# Designing a minibinder against a ClpS core domain

The target was an adaptor protein ClpS core domain-containing protein from Ktedonobacterales, and the binder was an 80-residue minibinder.

Target sequence: MSNCLPPSLSTQLETAQREALPQTHVEPLRPHAVILHRDEYHYDRLDYVAEALMTVVGVLSLERARGIAEAAFTIGQAVVIVCPMETAEHYQECLSTYGLTVTVEAK

Starting binder: SKKAKKNAKKNAKEDAEIILGISDKEADDFADIFEESYDENPEYEIGEDEGPDSPNFMAIWIIAIKKFAPYLKAKKAASQ

A model of the two together, with the target as the first chain:
């Protein structure tokens, strides 16, 4: 029955071998806003816009996507979602393939 | 139904601040327009347990957006 041994000192050697460099410049991840803008080509196709929003940003219900689309095209722009930068850039790229005008802004 | 209206108005203000990126004061103005639109459209009844993603909530929200938009455009035009 060999499973009752206390932890060994080999943990110290593993730590020294794996290096544990201090991270003095770890910046917190900034939230980014994904912003949908009005364009000249989709103002009478808001169901298409809403479906694109819901498809790309899967957490959006269809009704919320419709509200965002209406706001963007009635007022000029609307925030789709606030998320980390890498995710926001992915959403912007995907929405651009639907022909939508989307920007990403740091919050 | 007074509780349902109060809850819906609160949700509409919060959504406007986030989605439109407007100030708290501007969101209060939007909420007043939402409440008016709620009263004018009884066919879009919002239940007390209904959230801001419901079809009836969003229908009224969109009506309010259309009423609110000229107000915002006038303010933005003054800055041009």
């Amino acid at each position: 029955m060999s499973n009752c041994l206390p932890p060994s000192l080999s943990t110290q050697l593993e730590t020294a071998q794996r290096e544990a460099l201090p991270q003095t410049h770890v910046e917190p991840l900034r939230p980014h806003a994904v912003i949908l803008h009005r364009d000249e080509y989709h103002y009478d196709r808001l169901d298409y816009v809403a479906e694109a929003l819901m498809t790309v940003v899967g957490v959006l219900s269809l009704e919320r996507a419709r509200g965002i689309a209406e706001a963007a095209f009635t007022i000029g722009q609307a925030v789709v979602i606030v998320c980390p930068m890498e995710t926001a850039e992915h959403y912007q790229e995907c929405l651009s393939t639907y022909g939508l005008t989307v920007t990403v802004e740091a919050k | 139904s007074k509780k349902a209206k109060k809850n819906a108005k609160k949700n509409a203000k919060e959504d406007a601040e986030i989605i439109l990126g407007i100030s708290d004061k501007e969101a209060d103005d939007f909420a007043d327009i939402f409440e008016e639109s709620y009263d004018e459209n009884p066919e879009y009844e919002i239940g007390e347990d209904e959230g801001p993603d419901s079809p009836n909530f969003m229908a009224i929200w969109i009506i309010a957006i259309k009423k609110f938009a000229p107000y915002l455009k006038a303010k933005k035009a003054a800055s041009q």

The site comprised the target's helical residues E63, R64, G67, I68, E70, A71, T74 and I75, strand residues A78 and V79, and loop residue S61. The binder faced it with helix 1, helix 3 and the loop leading into helix 3.

All structures and binding effects described here were computed, and none was measured. Each round modified the best design so far, called the template, and was judged against it.

## Round 1: K66N

The K66N variant showed a large loss in predicted binding relative to the template. The binder's K66, in helix 3, had only grazed the target's E70 and T74, whereas asparagine hydrogen-bonded to E70. That bond was no guarantee of improvement: a long, positive side chain may suit the neighbourhood of this glutamate better than a short, neutral one.

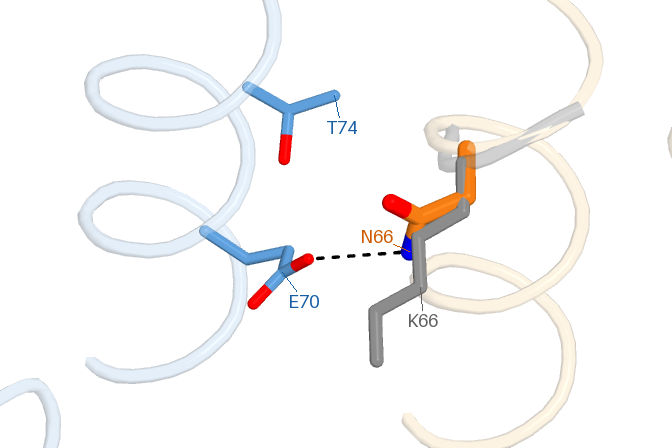
K66N beside the target's E70 and T74, with the old side chain gray, the new one orange and target residues blue. Only one of the repeated predictions is pictured each time, with dashes for its possible hydrogen bonds; the description keeps to bonds found in a majority of the models.

## Round 2: K73R

Between the template and the K73R variant, neither was clearly the better predicted binder. Lysine at this helix 3 position had hydrogen-bonded to the backbone of the target's T74, while arginine kept the charge but only brushed that residue. The bond therefore seemed to matter little, and the template kept K73.

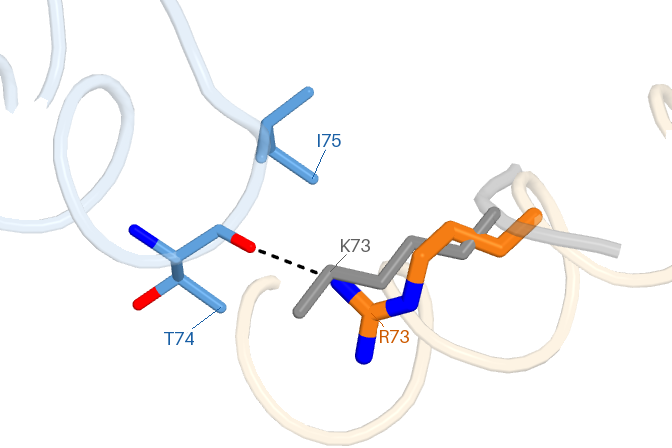
K73R with the target's T74 and I75.

## Round 3: S37A and I46V

With S37A and I46V, the binder was expected to bind more tightly. Neither position 37, in helix 2, nor position 46, in a loop, made lasting contact with the target before or after, so contacts did not explain the gain. Alanine favors helices more than serine does and may have steadied the fold, but the substitutions were not tested separately. Both entered the template.

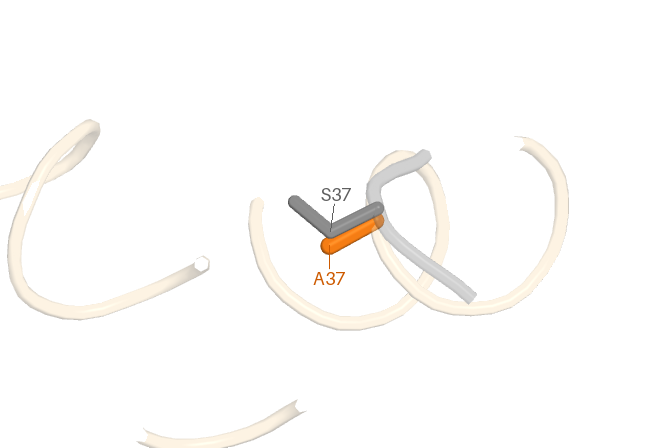
S37A, with no target residue near enough to be drawn.

## Round 4: I62L

For I62L, predicted binding fell far below that of the template. The binder's I62, in helix 3, had rested against the target's G67 and E70. Leucine retained only E70, and the binder's D53 stopped lying against the target's R64. Glycine leaves a shallow patch on a helix surface, and leucine, which branches farther from the backbone than isoleucine, may have fitted this area less well.

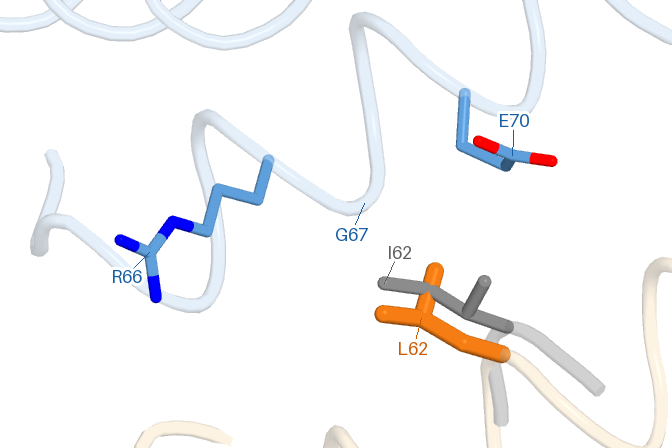
I62L with the target's R66, G67 and E70.

## Round 5: I19D and I62A

Of the template and the variant carrying I19D and I62A, the template was by far the better predicted binder. The binder's I19, in helix 1, had lain against the target's I68 and formed a backbone-to-backbone hydrogen bond with V79. The variant could not be placed reliably on the target. Putting a charge beside I68 and shrinking the side chain over G67 could each have contributed.

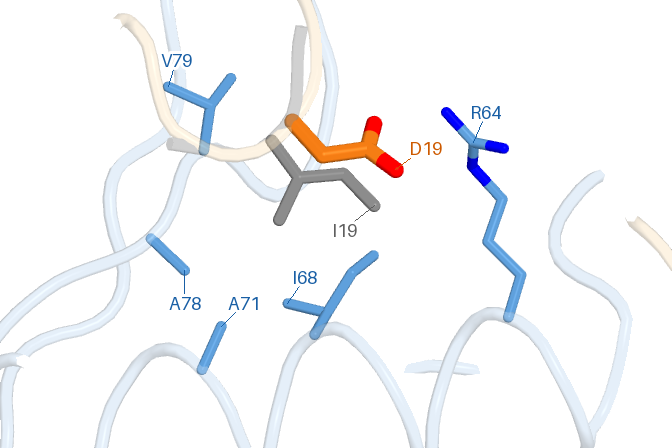
I19D, laid onto the earlier design's pose, with the target's R64, I68, A71, A78 and V79.

## Round 6: I19Y and I62K

With I19Y and I62K, the binder was expected to bind less tightly. Tyrosine preserved the I68 contact and V79 backbone bond and also reached the target's R64, while lysine still covered G67 and E70. The binder's P52 and M58 gained contacts with R64, and K66 formed a salt bridge with E70, although D53 lost its packing against R64. These contacts did not readily explain the loss, which could not be assigned to either substitution.

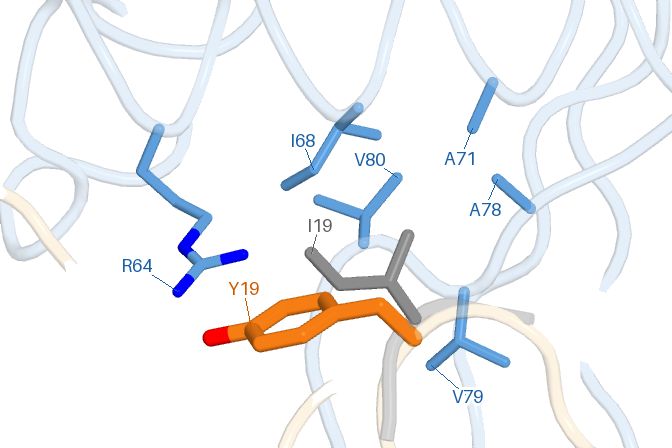
I19Y with the target's R64, I68, A71, A78, V79 and V80.

## Round 7: I19Q

The I19Q variant lost predicted binding relative to the template. Glutamine kept the backbone bond with the target's V79 and added hydrogen bonds to R64 and the V79 backbone, but gave up the I68 contact. Around R64, the binder's P52, M58 and D53 changed as in round 6. The new polar bonds apparently did not make up for isoleucine's compact, nonpolar fit against I68.

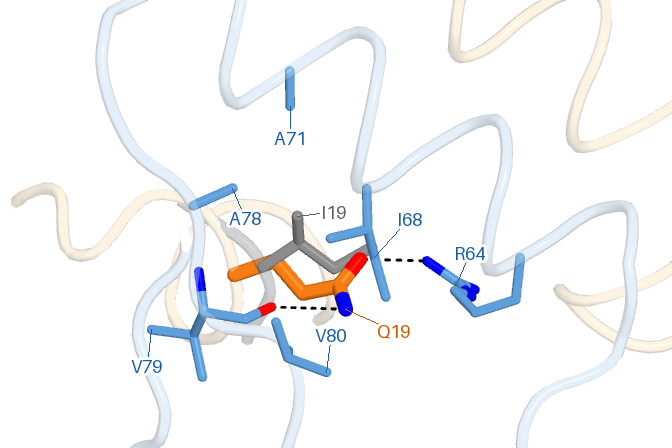
I19Q with the target's R64, I68, A71, A78, V79 and V80.

## Round 8: L20F

Compared with the L20F variant, the template was much the better predicted binder. Both leucine and phenylalanine at this helix 1 position touched the target's I75, and the binder's K73 now did too. The contacts alone did not account for the drop, though a rigid aromatic ring may have been too bulky here.

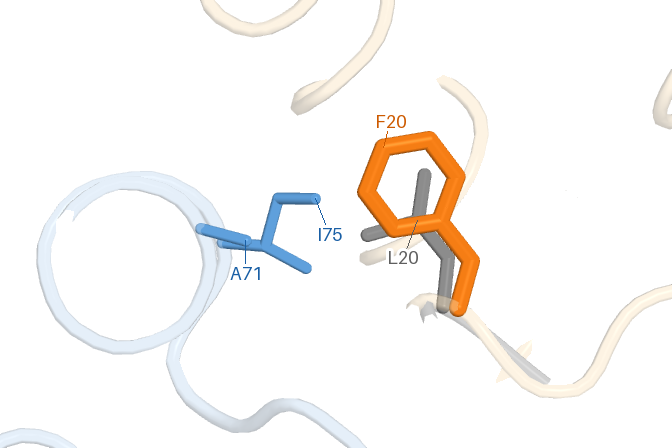
L20F with the target's A71 and I75.

## Round 9: S54H and I62Q

With S54H and I62Q, the binder was expected to bind far less tightly. In the loop, histidine lost serine's faint contact with the target's E63, while glutamine at 62 kept E70 but lost G67. The binder's D53 gave up its packing and salt bridge with R64 and hydrogen-bonded to S61 instead. New bonds from the binder's W61 and K73 to the target backbone at G67 and T74 apparently did not compensate. Either substitution could have been responsible.

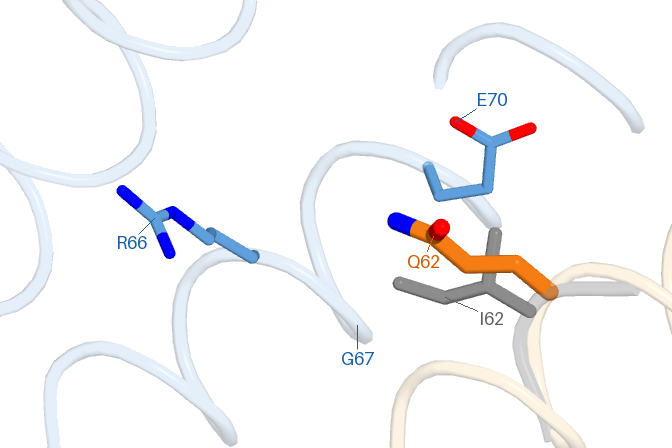
I62Q with the target's R66, G67 and E70.

## Round 10: L20Q

For L20Q, the result was a large loss of predicted binding. Glutamine did not maintain leucine's contact with the target's I75, the binder shifted on the target, and its I65 came away from T74. Together with round 8, this suggested that position 20 needed both nonpolar character and moderate size.

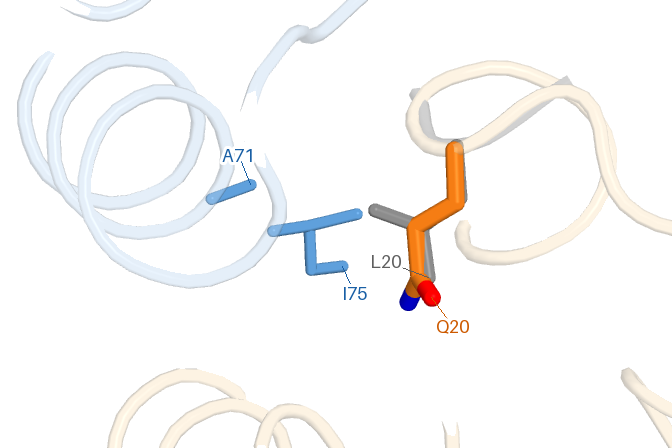
L20Q with the target's A71 and I75.

## Round 11: D15L

Of the template and the D15L variant, the better predicted binder was the variant. The binder's D15, in helix 1, had formed a salt bridge with the target's R64, and leucine lay against that residue instead. Arginine has a hydrocarbon stem as well as a charged tip, and covering it may have been worth more than an ion pair, especially with the binder's D53 available to supply one. D15L was carried forward.

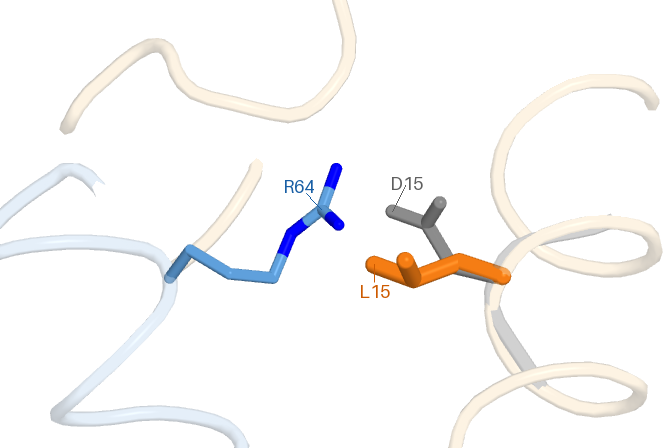
D15L with the target's R64.

## Round 12: I65L

With I65L, the binder was expected to bind about as tightly as before. The binder's I65, in helix 3, had spanned the target's E70, A71, T74 and I75, and leucine kept all but I75. The binder's I19 gained contact with R64, while W61 and I62 left the target's G67, and I62 also left its R66. Either aliphatic side chain seemed to serve, and the template was unchanged.

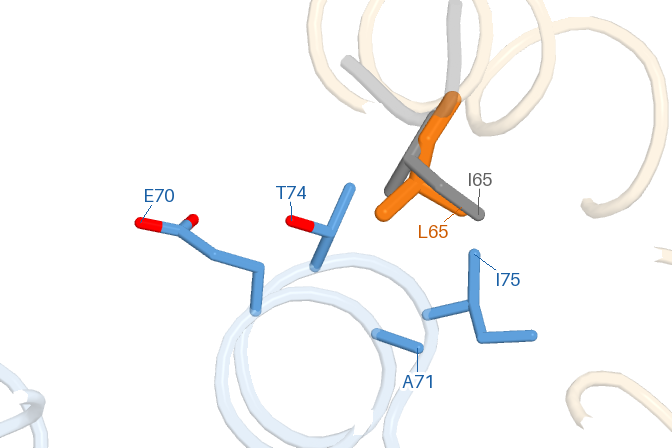
I65L with the target's E70, A71, T74 and I75.

## Round 13: E43Q

The E43Q variant was roughly level with the template in predicted binding. Neither side chain at this binder loop position engaged the target, so removing the charge probably had little bearing on the interface. E43 stayed.

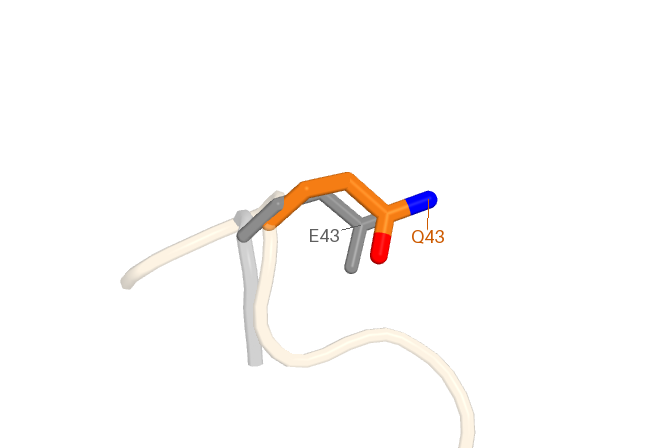
E43Q, with no target residue near enough to be drawn.

## Round 14: K66R

Neither the template nor the K66R variant emerged as the better predicted binder. Lysine had by now settled against the target's E70, and arginine formed a salt bridge with it. The binder's M58 and W61 gained contacts at G67, while I62 lost the target's R66 and G67. Alongside round 1, this supported a preference for a long, positive side chain. The template retained lysine.

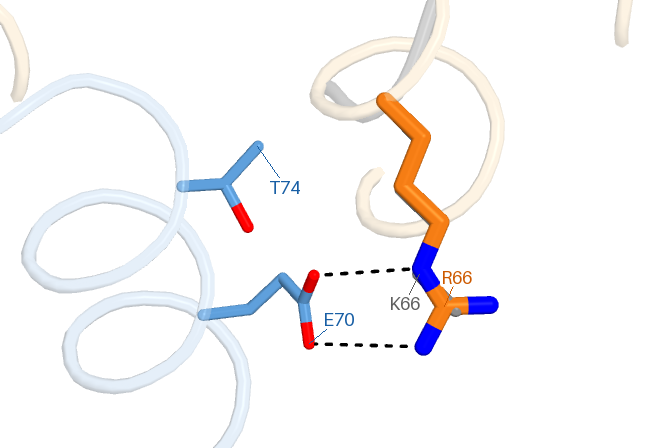
K66R with the target's E70 and T74.

## Round 15: L15F, M58E and I65A

With L15F, M58E and I65A, the binder was expected to bind far less tightly, and no trustworthy placement emerged. The original binder residues had covered the target's R64, E63 and the patch from E70 to I75, respectively. Glutamate at 58, in helix 3, could have repelled E63, and alanine at 65 would have covered much less surface, but the individual effects were not resolved.

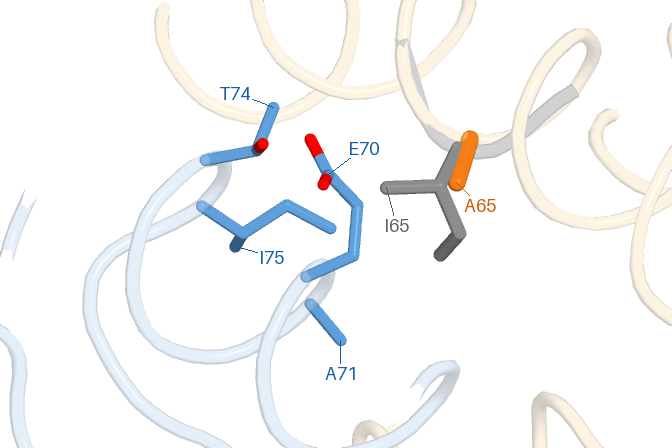
I65A, laid onto the earlier design's pose, with the target's E70, A71, T74 and I75.

## Round 16: L20N, P52K and K66A

The variant with L20N, P52K and K66A suffered a large predicted loss, and its position on the target was uncertain. The binder's L20 had met I75, its loop residue P52 had skimmed R64, and K66 had met E70. A polar residue at 20 and loss of charge at 66 echoed rounds 10 and 1, and lysine at 52 might have repelled R64. None could be singled out.

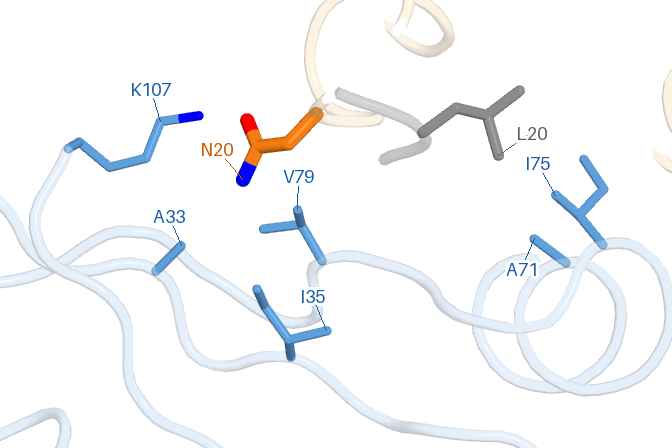
L20N, laid onto the earlier design's pose, with the target's A33, I35, A71, I75, V79 and K107.

## Round 17: N7Q, L15F and I65L

Between the template and the variant with N7Q, L15F and I65L, predicted binding gave no clear winner. Position 7, in helix 1, stayed clear of the target, phenylalanine still covered R64, and L65 kept isoleucine's contacts. The binder's P52 and L72 gained R64 and I75, respectively, while W61 and I62 lost the same contacts as in round 12. L15F thus seemed unlikely to have caused the loss in round 15 by itself. Nothing was carried forward.

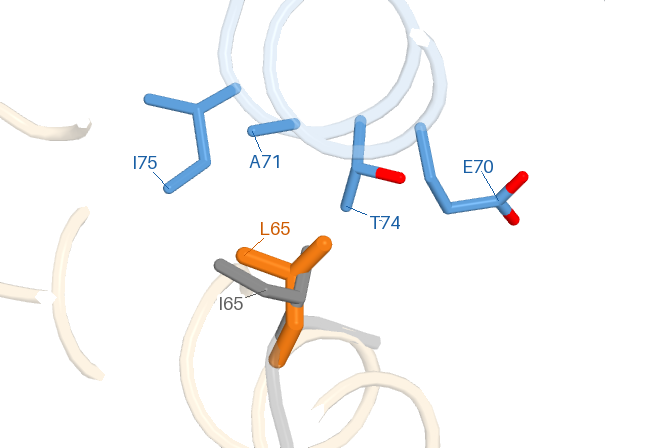
I65L with the target's E70, A71, T74 and I75.

## Round 18: K25E, I65L and P70A

With K25E, I65L and P70A, the binder was expected to bind more tightly. L65 again covered the target's E70, A71, T74 and I75, while binder positions 25, in helix 2, and 70, in helix 3, remained off the interface. The binder's M58 gained G67, but L20 lost I75, W61 lost G67 and I62 lost the target's R66.

These contacts offered no clear explanation. Since I65L alone had been neutral, the gain probably involved the other substitutions. Replacing proline may have regularized helix 3, but this was not tested alone. All three entered the template.

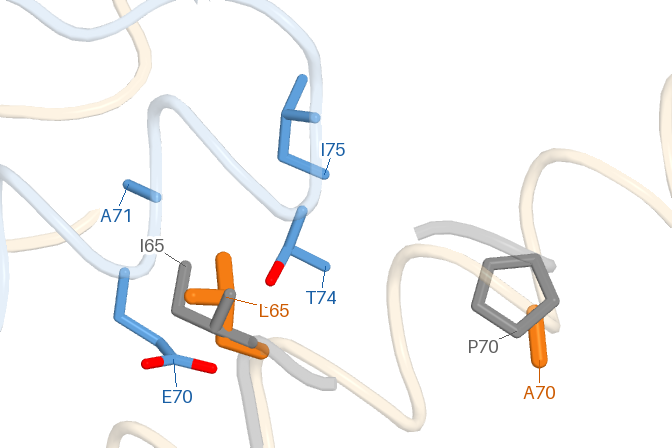
I65L and P70A with the target's E70, A71, T74 and I75.

## The final design

The best design overall came from round 18 and carried D15L, K25E, S37A, I46V, I65L and P70A. It was predicted to bind far better than the starting design, with a confidently modelled interface.

Final binder: SKKAKKNAKKNAKELAEIILGISDEEADDFADIFEEAYDENPEYEVGEDEGPDSPNFMAIWIIALKKFAAYLKAKKAASQ

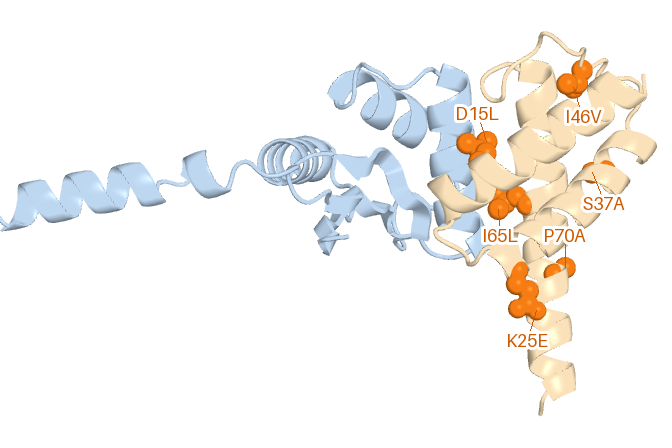
The final complex, with the target pale blue, the binder pale orange and side chains that differ from the start as orange spheres.

## What this target wants from a binder

The predictions favored nonpolar coverage of the target's helical face, supported by salt bridges. Around the target's R64, they favored a hydrophobic side chain such as leucine at binder position 15, with D53 supplying the opposite charge. Position 19 did best as isoleucine, lying against R64 and I68 while its backbone bonded to V79.

In helix 3, the binder's P55 and M58 covered the target's E63, with M58 also reaching G67, though neither was varied alone. The predictions favored isoleucine at 62 against E70, leucine or isoleucine at 65 across E70, A71, T74 and I75, and lysine or arginine at 66 beside E70. They also favored leucine at 20, even though its I75 contact did not persist in the final model.

The changes to avoid, by these predictions, were polar or aromatic residues at 20, glutamine at 19, leucine at 62 and asparagine at 66. Added hydrogen bonds repeatedly accompanied weaker predicted binding, while some gains came with substitutions away from the interface, so the binder's own fold probably deserved attention too.